Mutations in a nanobody against the host range and adsorption protein

The surface we are concerned with belongs to the host range and adsorption protein, and it is built mostly from helices, with a few loop residues alongside. A nanobody covering it meets a mixed landscape of aliphatic side chains, tryptophans and charges of both signs.

Here is the target, which may be a single domain of the full protein: MITLKKAGGIGRSLAILWAWERLEKPDDFDDWTEWANHVDRIMDDSELDERLVLSNGEPIGYIAYDFGECIHRIGTIMNISMMVMKPGHKMTREVWSAIRERAVHESCSWVARGQHLPGGHMKTIYTEV

And here is the starting nanobody: QVQLVESGGGVVQAGGSLRLSCAASGSTFFFLPMAWYRQAPGNVRRLVAAISLDTGATNYEDSVRGRFTISRDNAENTVSLQMNSLKPEDTAIYYCNVNFRNLETKRFESSWGQGTQVTVSS

Modelled complex:
Amino acid sequence: MITLKKAGGIGRSLAILWAWERLEKPDDFDDWTEWANHVDRIMDDSELDERLVLSNGEPIGYIAYDFGECIHRIGTIMNISMMVMKPGHKMTREVWSAIRERAVHESCSWVARGQHLPGGHMKTIYTEV
Amino acid sequence: QVQLVESGGGVVQAGGSLRLSCAASGSTFFFLPMAWYRQAPGNVRRLVAAISLDTGATNYEDSVRGRFTISRDNAENTVSLQMNSLKPEDTAIYYCNVNFRNLETKRFESSWGQGTQVTVSS
């Protein structure tokens, strides 16, 4: 069973660790702790809703999101700003279903997320709920 | 507030084995990767092996894969590096490293051991 639970500071620390293990350290940073503290400060300054993704109570992922509107879509959009899966875990249909249920609970019509593309490009994917 | 004490270094013949240990003490740390690095004379410090405390996943430099094994002893808060089939090119100062979240300051910090010499003679 996949559930979403509010992430505390420990939950964010897990997400930062998982992102490090999945992504190369950005060139702007000399070491992991410098990057981690940069991310932590940005998230502290945000109003994002931060959630751990749990599989049978075990943390397997993390999302951070807020809500907004877009000139191209009718209704409220859940904007996922950060989405990280624990190494060895993937964004399954069950994980997506839990995210969509959360979006429905918050009266959203769409979920938006970024997808990194080759060459440093990025696109936004909108999924109707 | 995390202090690391390395041990287990020394002089050994090529083909021999050594086991390095790194004991962590101090403030409670949470979900930290621990690693061994080495620095040969005239070279930069390089990653040898790392272990994720959360998943138990390990990572090794290619030149040591299959010869070295990193492990954690949960009962003693100790990380170890078992080094087998040692070669003269493994001669270096070996450093233990931990990255942690300092629960008092709420900052991510890094701690290093003082280093332990490993010398492999032909």
């Amino acid at each position: 069973m996949i559930t979403l639970k509010k992430a505390g500071g420990i939950g964010r620390s897990l997400a930062i660790l998982w992102a490090w293990e999945r992504l190369e350290k950005p060139d702007d940073f000399d070491d992991w702790t410098e990057w981690a503290n940069h991310v932590d400060r940005i998230m502290d300054d945000s109003e994002l809703d931060e959630r751990l993704v749990l599989s049978n109570g075990e943390p397997i992922g993390y999302i951070a999101y807020d809500f907004g509107e877009c000139i191209h879509r009718i209704g409220t959009i859940m904007n996922i700003s950060m989405m990280v899966m624990k190494p060895g875990h993937k964004m399954t249909r069950e994980v997506w279903s839990a995210i969509r249920e959360r979006a429905v609970h918050e009266s959203c019509s769409w979920v938006a997320r970024g997808q990194h593309l080759p060459g440093g490009h990025m696109k936004t994917i909108y999924t109707e709920v | 507030q995390v202090q690391l004490v390395e041990s287990g270094g020394g002089v050994v013949q090529a083909g021999g084995s050594l086991r390095l240990s790194c004991a962590a003490s101090g403030s409670t740390f949470f979900f930290l990767p621990m690693a061994w690095y080495r620095q040969a004379p005239g070279n930069v410090r390089r990653l040898v092996a790392a272990i994720s405390l959360d998943t138990g996943a390990t990572n090794y430099e290619d030149s040591v894969r299959g010869r070295f094994t990193i492990s954690r002893d949960n009962a003693e808060n100790t990380v170890s590096l078992q080094m087998n089939s040692l070669k003269p090119e493994d001669t270096a100062i070996y450093y233990c490293n931990v990255n942690f979240r300092n629960l008092e300051t709420k900052r991510f910090e890094s701690s290093w051991g003082q280093g332990t010499q490993v010398t492999v003679s032909s």

Every structure and every shift in binding described here came from computation, and none from experiment. Residues are numbered sequentially along each chain, without an antibody numbering scheme. Each variant was made from the working design, meaning the best one up to that point, and was compared with it.

1. T55D+R101G sent computed binding down. These mutations put an acid into the nanobody's CDR2 and removed an arginine from its CDR3, both shifting the net charge toward negative. Neither the starting nanobody nor this variant could be placed reliably on the target, so contacts could not explain the loss. The starting sequence remained the working design.

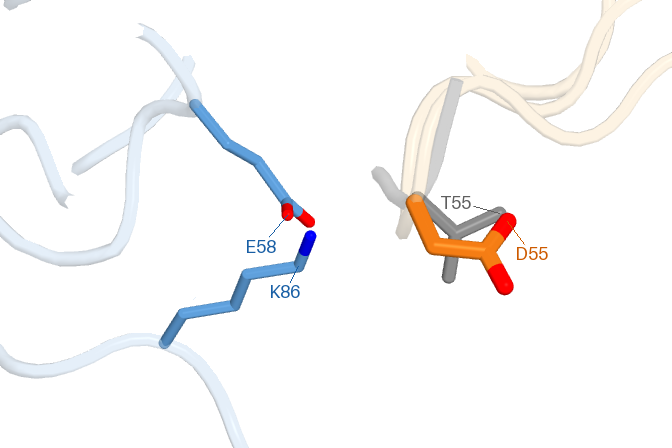
T55D is shown with the target's Glu58 and Lys86, the old binder laid onto the new pose, with the old side chain gray, the new one orange and target residues blue. In every panel, a dashed line is a polar contact in that particular model; the text goes by what most predictions agree on, which may be fewer bonds.

2. With P33G+S52D+R101I, computed binding fell. A rigid proline in CDR1 became a flexible glycine, a serine in CDR2 became an acid, and the CDR3 arginine became hydrophobic. The position of the nanobody was still uncertain, and the drop could not be traced to any one mutation. All three were discarded.

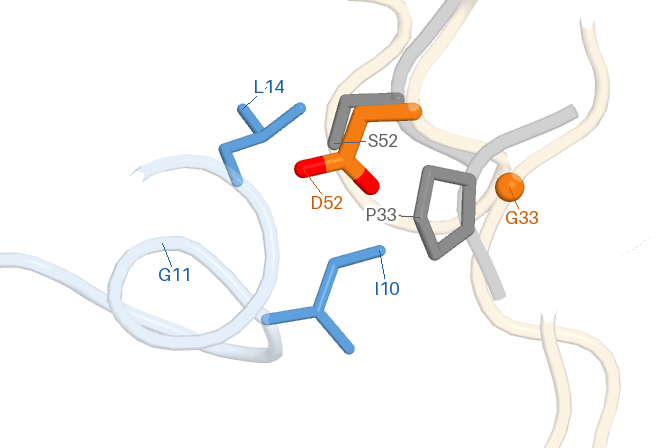
S52D and P33G are shown with the target's Ile10, Gly11 and Leu14, the old binder laid onto the new pose.

3. F30L+P33V+F108V lowered computed binding. Here phenylalanines in CDR1 and CDR3 gave way to smaller aliphatic side chains, and the proline to valine. Giving up aromatic surface can be costly, but without a trustworthy arrangement of the complex before or after, that was only a guess. The working design stayed as it was.

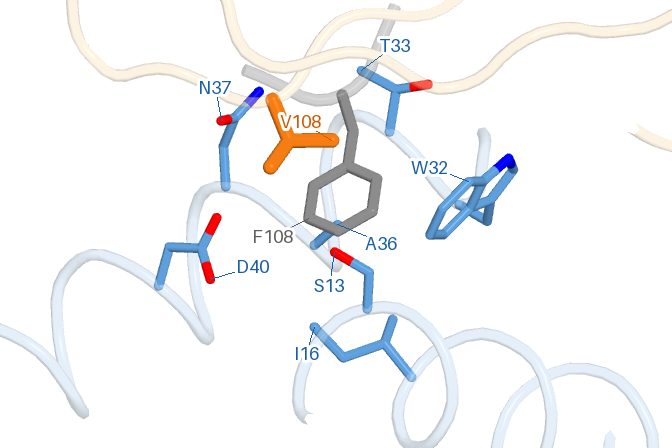
F108V is shown with the target's Ser13, Ile16, Trp32, Thr33, Ala36, Asn37 and Asp40.

4. After R101Y+S110L, computed binding went down. Both mutations made CDR3 more hydrophobic, exchanging a charge for an aromatic ring and a small hydroxyl side chain for leucine. The nanobody again found no dependable placement, which left no contacts to interpret, and the pair was dropped.

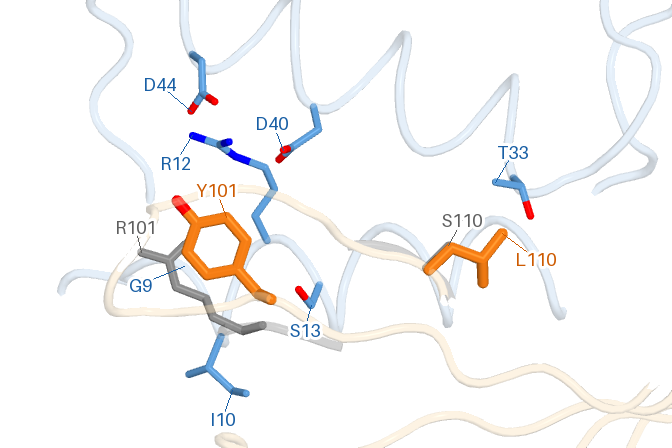
R101Y and S110L are shown with the target's Gly9, Ile10, Arg12, Ser13, Thr33, Asp40 and Asp44, the old binder laid onto the new pose.

5. P33K sent computed binding sharply up. Where the proline version had no settled position, the nanobody now had a well-defined one, with Lys33 of CDR1 resting against the target's Trp32. We tend to think of lysine as a charge, but it also has a long hydrocarbon stem, and both parts can interact favorably with an indole ring. Glycine and valine had been tried here without a gain, though alongside other mutations, so the benefit probably came from something lysine offered beyond the removal of proline. This variant became the working design.

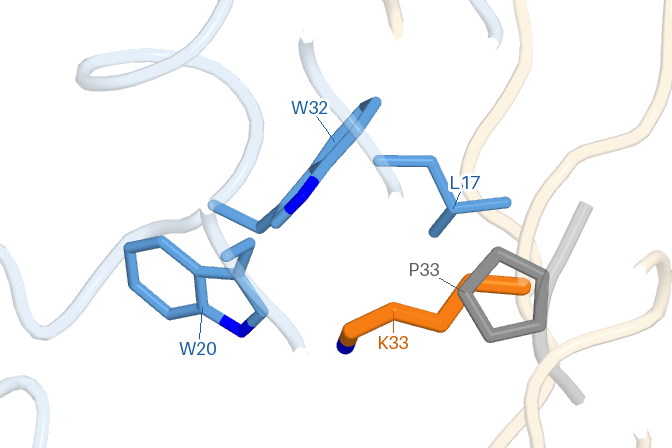
P33K is shown with the target's Leu17, Trp20 and Trp32.

6. L103F left computed binding essentially unchanged. Leu103, in CDR3, had only grazed the target's Ile10, whereas the larger phenylalanine lay against both Gly9 and Ile10 of that helix. The added contact brought no clear predicted benefit, which suggested that either hydrophobic side chain could serve here. Leucine was retained.

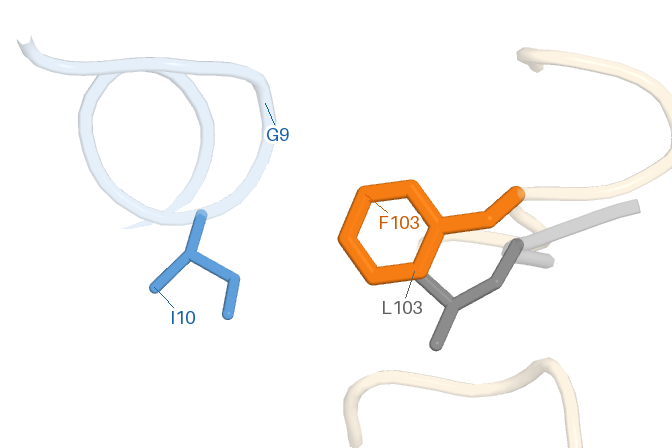
L103F is shown with the target's Gly9 and Ile10.

7. F30Y+T55P brought computed binding down. In CDR1, Phe30 had nestled against the target's Ile10, Ser13 and Leu14, and the more polar tyrosine kept only Ile10. In CDR2, Thr55 had hydrogen-bonded to the target's Glu21 while touching that residue, Lys86 and Pro87; proline, which cannot donate a hydrogen bond, kept only Pro87. The nanobody's Leu32 also left the target's Leu17, and its Asp54 traded packing against the target's Leu14 for packing against Lys86. Either mutation could have been responsible, and neither was kept.

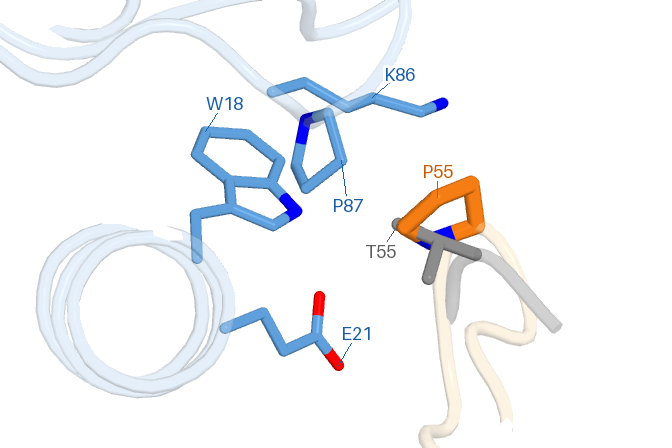
T55P is shown with the target's Trp18, Glu21, Lys86 and Pro87.

8. With N99P+S110T, computed binding dropped steeply. At the mutated CDR3 sites little seemed to happen: residue 99 still lay against the target's Trp32, and residue 110 still brushed its Thr33. The losses were elsewhere, as the nanobody's Lys33 came away from the target's Trp32, and its Thr55 lost both the hydrogen bond to the target's Glu21 and contact with Pro87. One plausible reading is that proline constrained the base of CDR3 and altered how the whole nanobody sat, although this variant did not separate the two mutations. It was set aside.

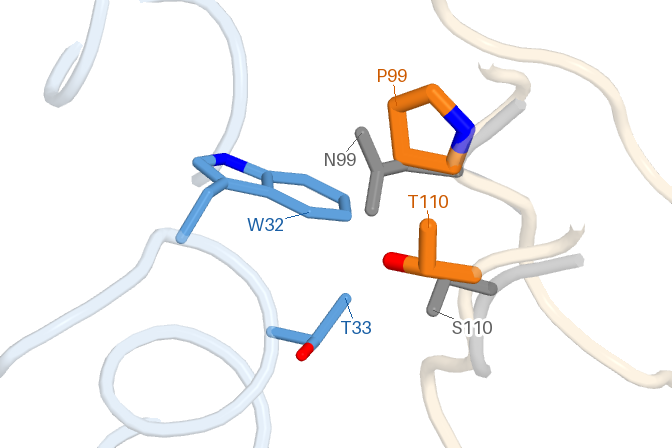
N99P and S110T are shown with the target's Trp32 and Thr33.

9. L32F drove computed binding far down. The nanobody's Leu32, in CDR1, had fitted among the target's Ser13, Leu17 and Trp32, and phenylalanine held on to Leu17 and Trp32 only. Next door, the nanobody's Lys33 lost that same tryptophan. Over in CDR2, Asp54 lost its salt bridge to the target's Lys86, and Thr55 parted from the target's Pro87. Since a single mutation did all this, the ring was probably too bulky for the space and displaced its neighbors. Leucine stayed.

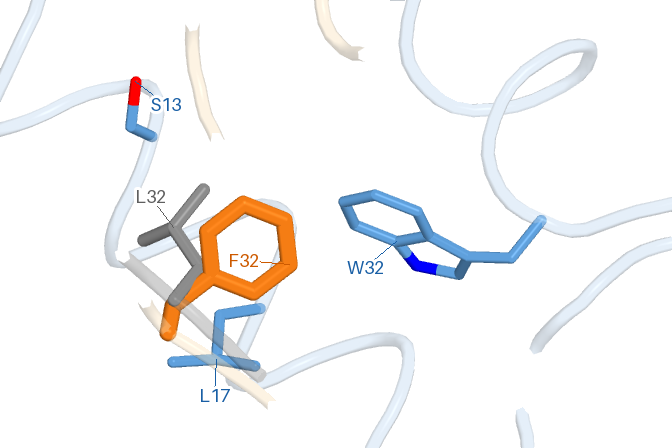
L32F is shown with the target's Ser13, Leu17 and Trp32.

10. F108L reduced computed binding. Phe108, in CDR3, had spanned a broad patch of the target made of Ser13, Ile16, Trp32, Ala36, Asn37 and Asp40, with a backbone hydrogen bond to Asn37. Leucine reached only Ala36 and Asp40. The nanobody's Arg101 gained a hydrogen bond to the target's Ser13 but also came near the like charge of Arg12, while the nanobody's Phe30 and Thr55 lost touch with the target's Ser13 and Pro87, respectively. This site appeared to need the reach of an aromatic ring, and phenylalanine was retained.

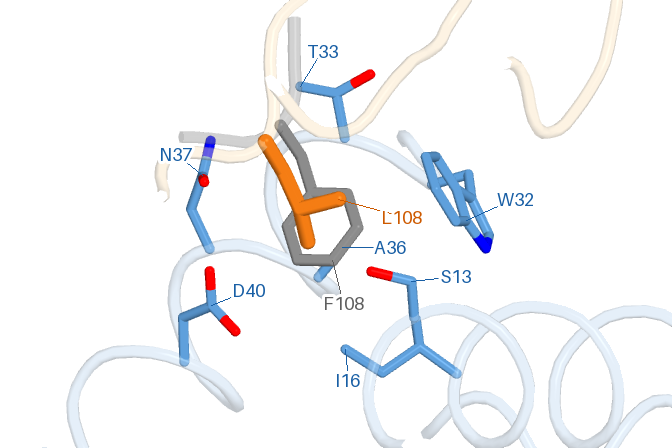
F108L is shown with the target's Ser13, Ile16, Trp32, Thr33, Ala36, Asn37 and Asp40.

11. After S110G, computed binding held about level. Serine and glycine alike made only glancing contact with the target's Thr33, so the hydroxyl apparently contributed little. That made proline the likelier cause of the fall with N99P+S110T, although tolerating a smaller residue is no proof of tolerating a larger one. The working design kept Ser110.

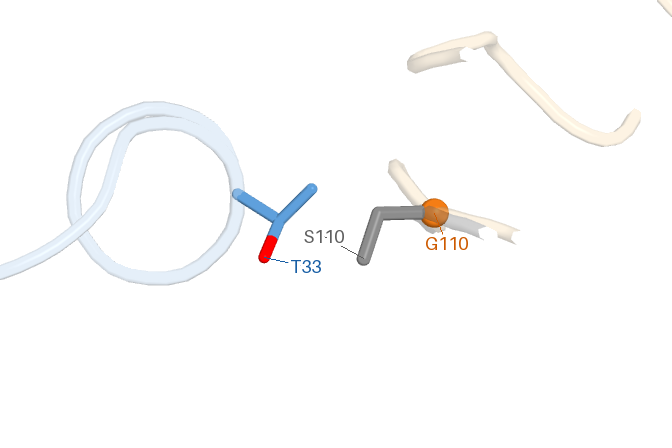
S110G is shown with the target's Thr33.

12. A57I+R101N+K106G raised computed binding. In CDR2, Ala57 had scarcely reached the target's Glu21, and isoleucine now leaned on both Glu21 and Pro87. In CDR3, Arg101 gave up a salt bridge to the target's Asp40. The asparagine replacing it hydrogen-bonded to the target's Gly9 backbone and to Ser13, and sat against Ile10 and Ser13. Residue 106 merely exchanged a faint contact with the target's Asp40 for one with Gly9. Elsewhere, the nanobody's Lys33 and Ala50 met the target's Trp20, and its framework Tyr37 hydrogen-bonded to the target's Asp31. Against that, the nanobody's Phe30 lost the target's Ser13 and Leu14, and its Leu32 lost the target's Trp32. A short, neutral amide may have suited that helix better than arginine, and isoleucine may have filled a gap, but the credit could not be divided. All three mutations entered the working design.

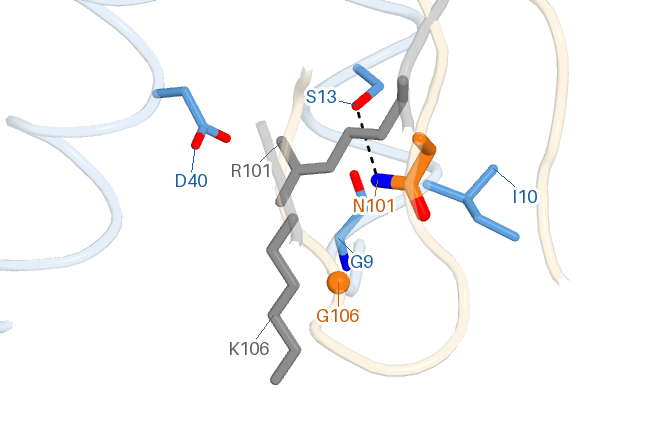
R101N and K106G are shown with the target's Gly9, Ile10, Ser13 and Asp40.

13. With S52Y+T58I, computed binding plunged, and the nanobody could no longer be placed with any certainty. Of these CDR2 residues, Ser52 had been tucked against the target's Glu21 and hydrogen-bonded to it, while Thr58 had made no consistent contact. Suspicion therefore fell on the tyrosine, which would need much more room and would carry its hydroxyl much farther out, though an effect of isoleucine was not excluded. Both were discarded.

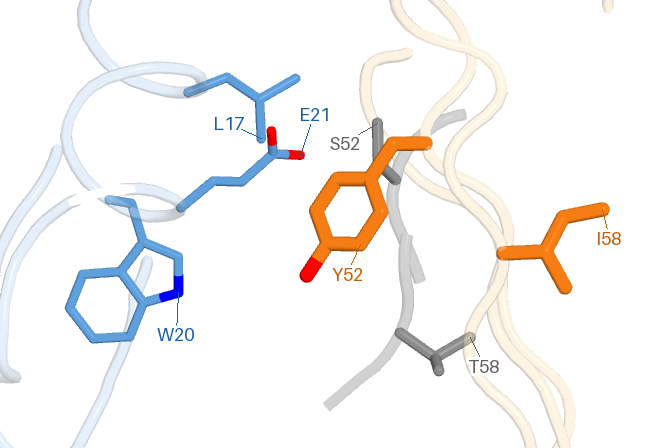
S52Y and T58I are shown with the target's Leu17, Trp20 and Glu21.

14. T28S+N99S moved computed binding up. Residue 28, in CDR1, had no lasting contact with the target in either form. In CDR3, Asn99 had been hydrogen-bonding to the target's Thr33 in this working design, and the shorter serine instead hydrogen-bonded to the target's Trp32 and lay against it. The nanobody's Phe30 and Asp54 picked up contact with the target's Leu14, and its Asn101 drew closer to the target's Gly9. Meanwhile its Lys33 and Ala50 left the target's Trp20, and its Ser52 lost its packing against the target's Glu21 while keeping the hydrogen bond. The contacts pointed toward Ser99 as the likelier contributor, but it was never tested alone. Both mutations were carried forward.

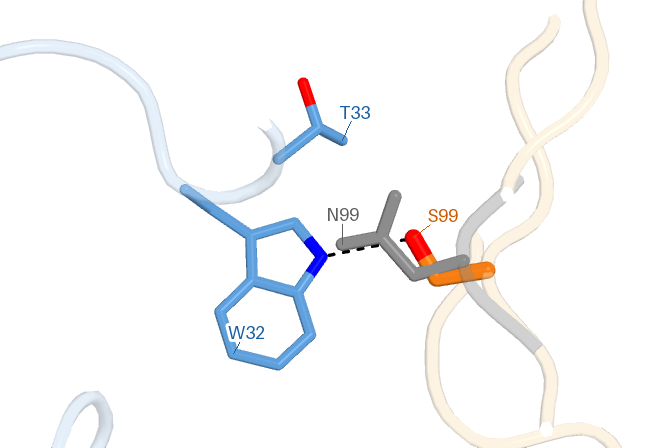
N99S is shown with the target's Trp32 and Thr33.

15. R107K took computed binding down. Arg107, in CDR3, had lain along the target's Asp40 and Asp44 and formed salt bridges with both, despite the nearby positive charge of the target's Arg12. Lysine kept only the bridge to Asp44. The charge was the same, so the difference probably lay in shape, since a broad, flat guanidinium group can engage acids a helical turn apart more readily than a single amine can. Arginine stayed.

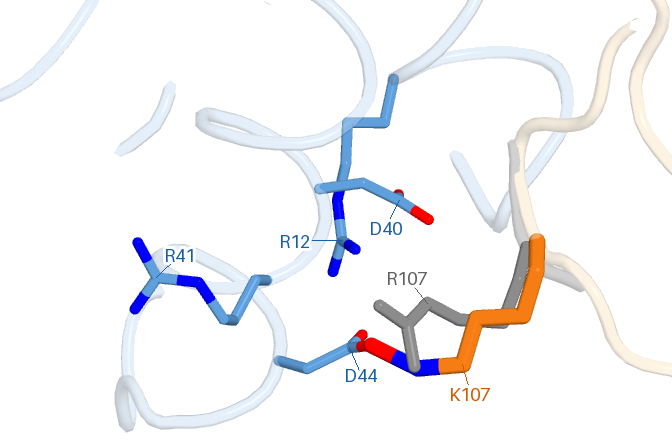
R107K is shown with the target's Arg12, Asp40, Arg41 and Asp44.

The best design overall was therefore variant 14, which carried T28S+P33K+A57I+N99S+R101N+K106G. Its computed binding was far above that of the start, and its interface was predicted with confidence.

Here is its sequence: QVQLVESGGGVVQAGGSLRLSCAASGSSFFFLKMAWYRQAPGNVRRLVAAISLDTGITNYEDSVRGRFTISRDNAENTVSLQMNSLKPEDTAIYYCNVSFNNLETGRFESSWGQGTQVTVSS

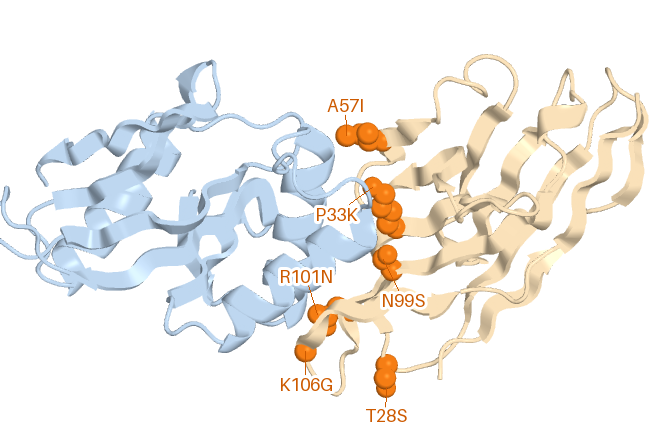
The whole final complex is shown with the target pale blue, the binder pale orange and the side chains that differ from the start as orange spheres.

So what did this target want from a binder? Around the target's Trp32, the predictions favored lysine at nanobody position 33, the one mutation that gave a large computed gain by itself. They also favored a small hydrogen-bonding serine at 99 and a broad phenylalanine at 108, with the nanobody's Tyr37 bonding to the target's neighboring Asp31. Along the target helix from Gly9 to Leu17, they favored the nanobody's hydrophobic Phe30 and Leu32 and the neutral amide of Asn101, although the support for positions 30, 99 and 101 came from combined mutations.

In CDR2, the favored arrangement had the small hydroxyl side chains of Ser52 and Thr55 bonding to the target's Glu21, the acidic Asp54 pairing with the target's Lys86, and the hydrophobic Ile57 against the target's Pro87. For the target's Asp40 and Asp44, the predictions preferred arginine to lysine at nanobody position 107.

As for what to avoid, computed binding suffered from a ring at nanobody position 32 and from a smaller aliphatic side chain at 108. It also fell in variants that included proline at 55 or 99, or an acid or a bulky ring at 52. Phenylalanine at 103 and glycine at 110 made little difference. The same choice between leucine and phenylalanine thus had different answers at positions 32, 103 and 108, and the predictions favored matching each side chain to the space the target offered it.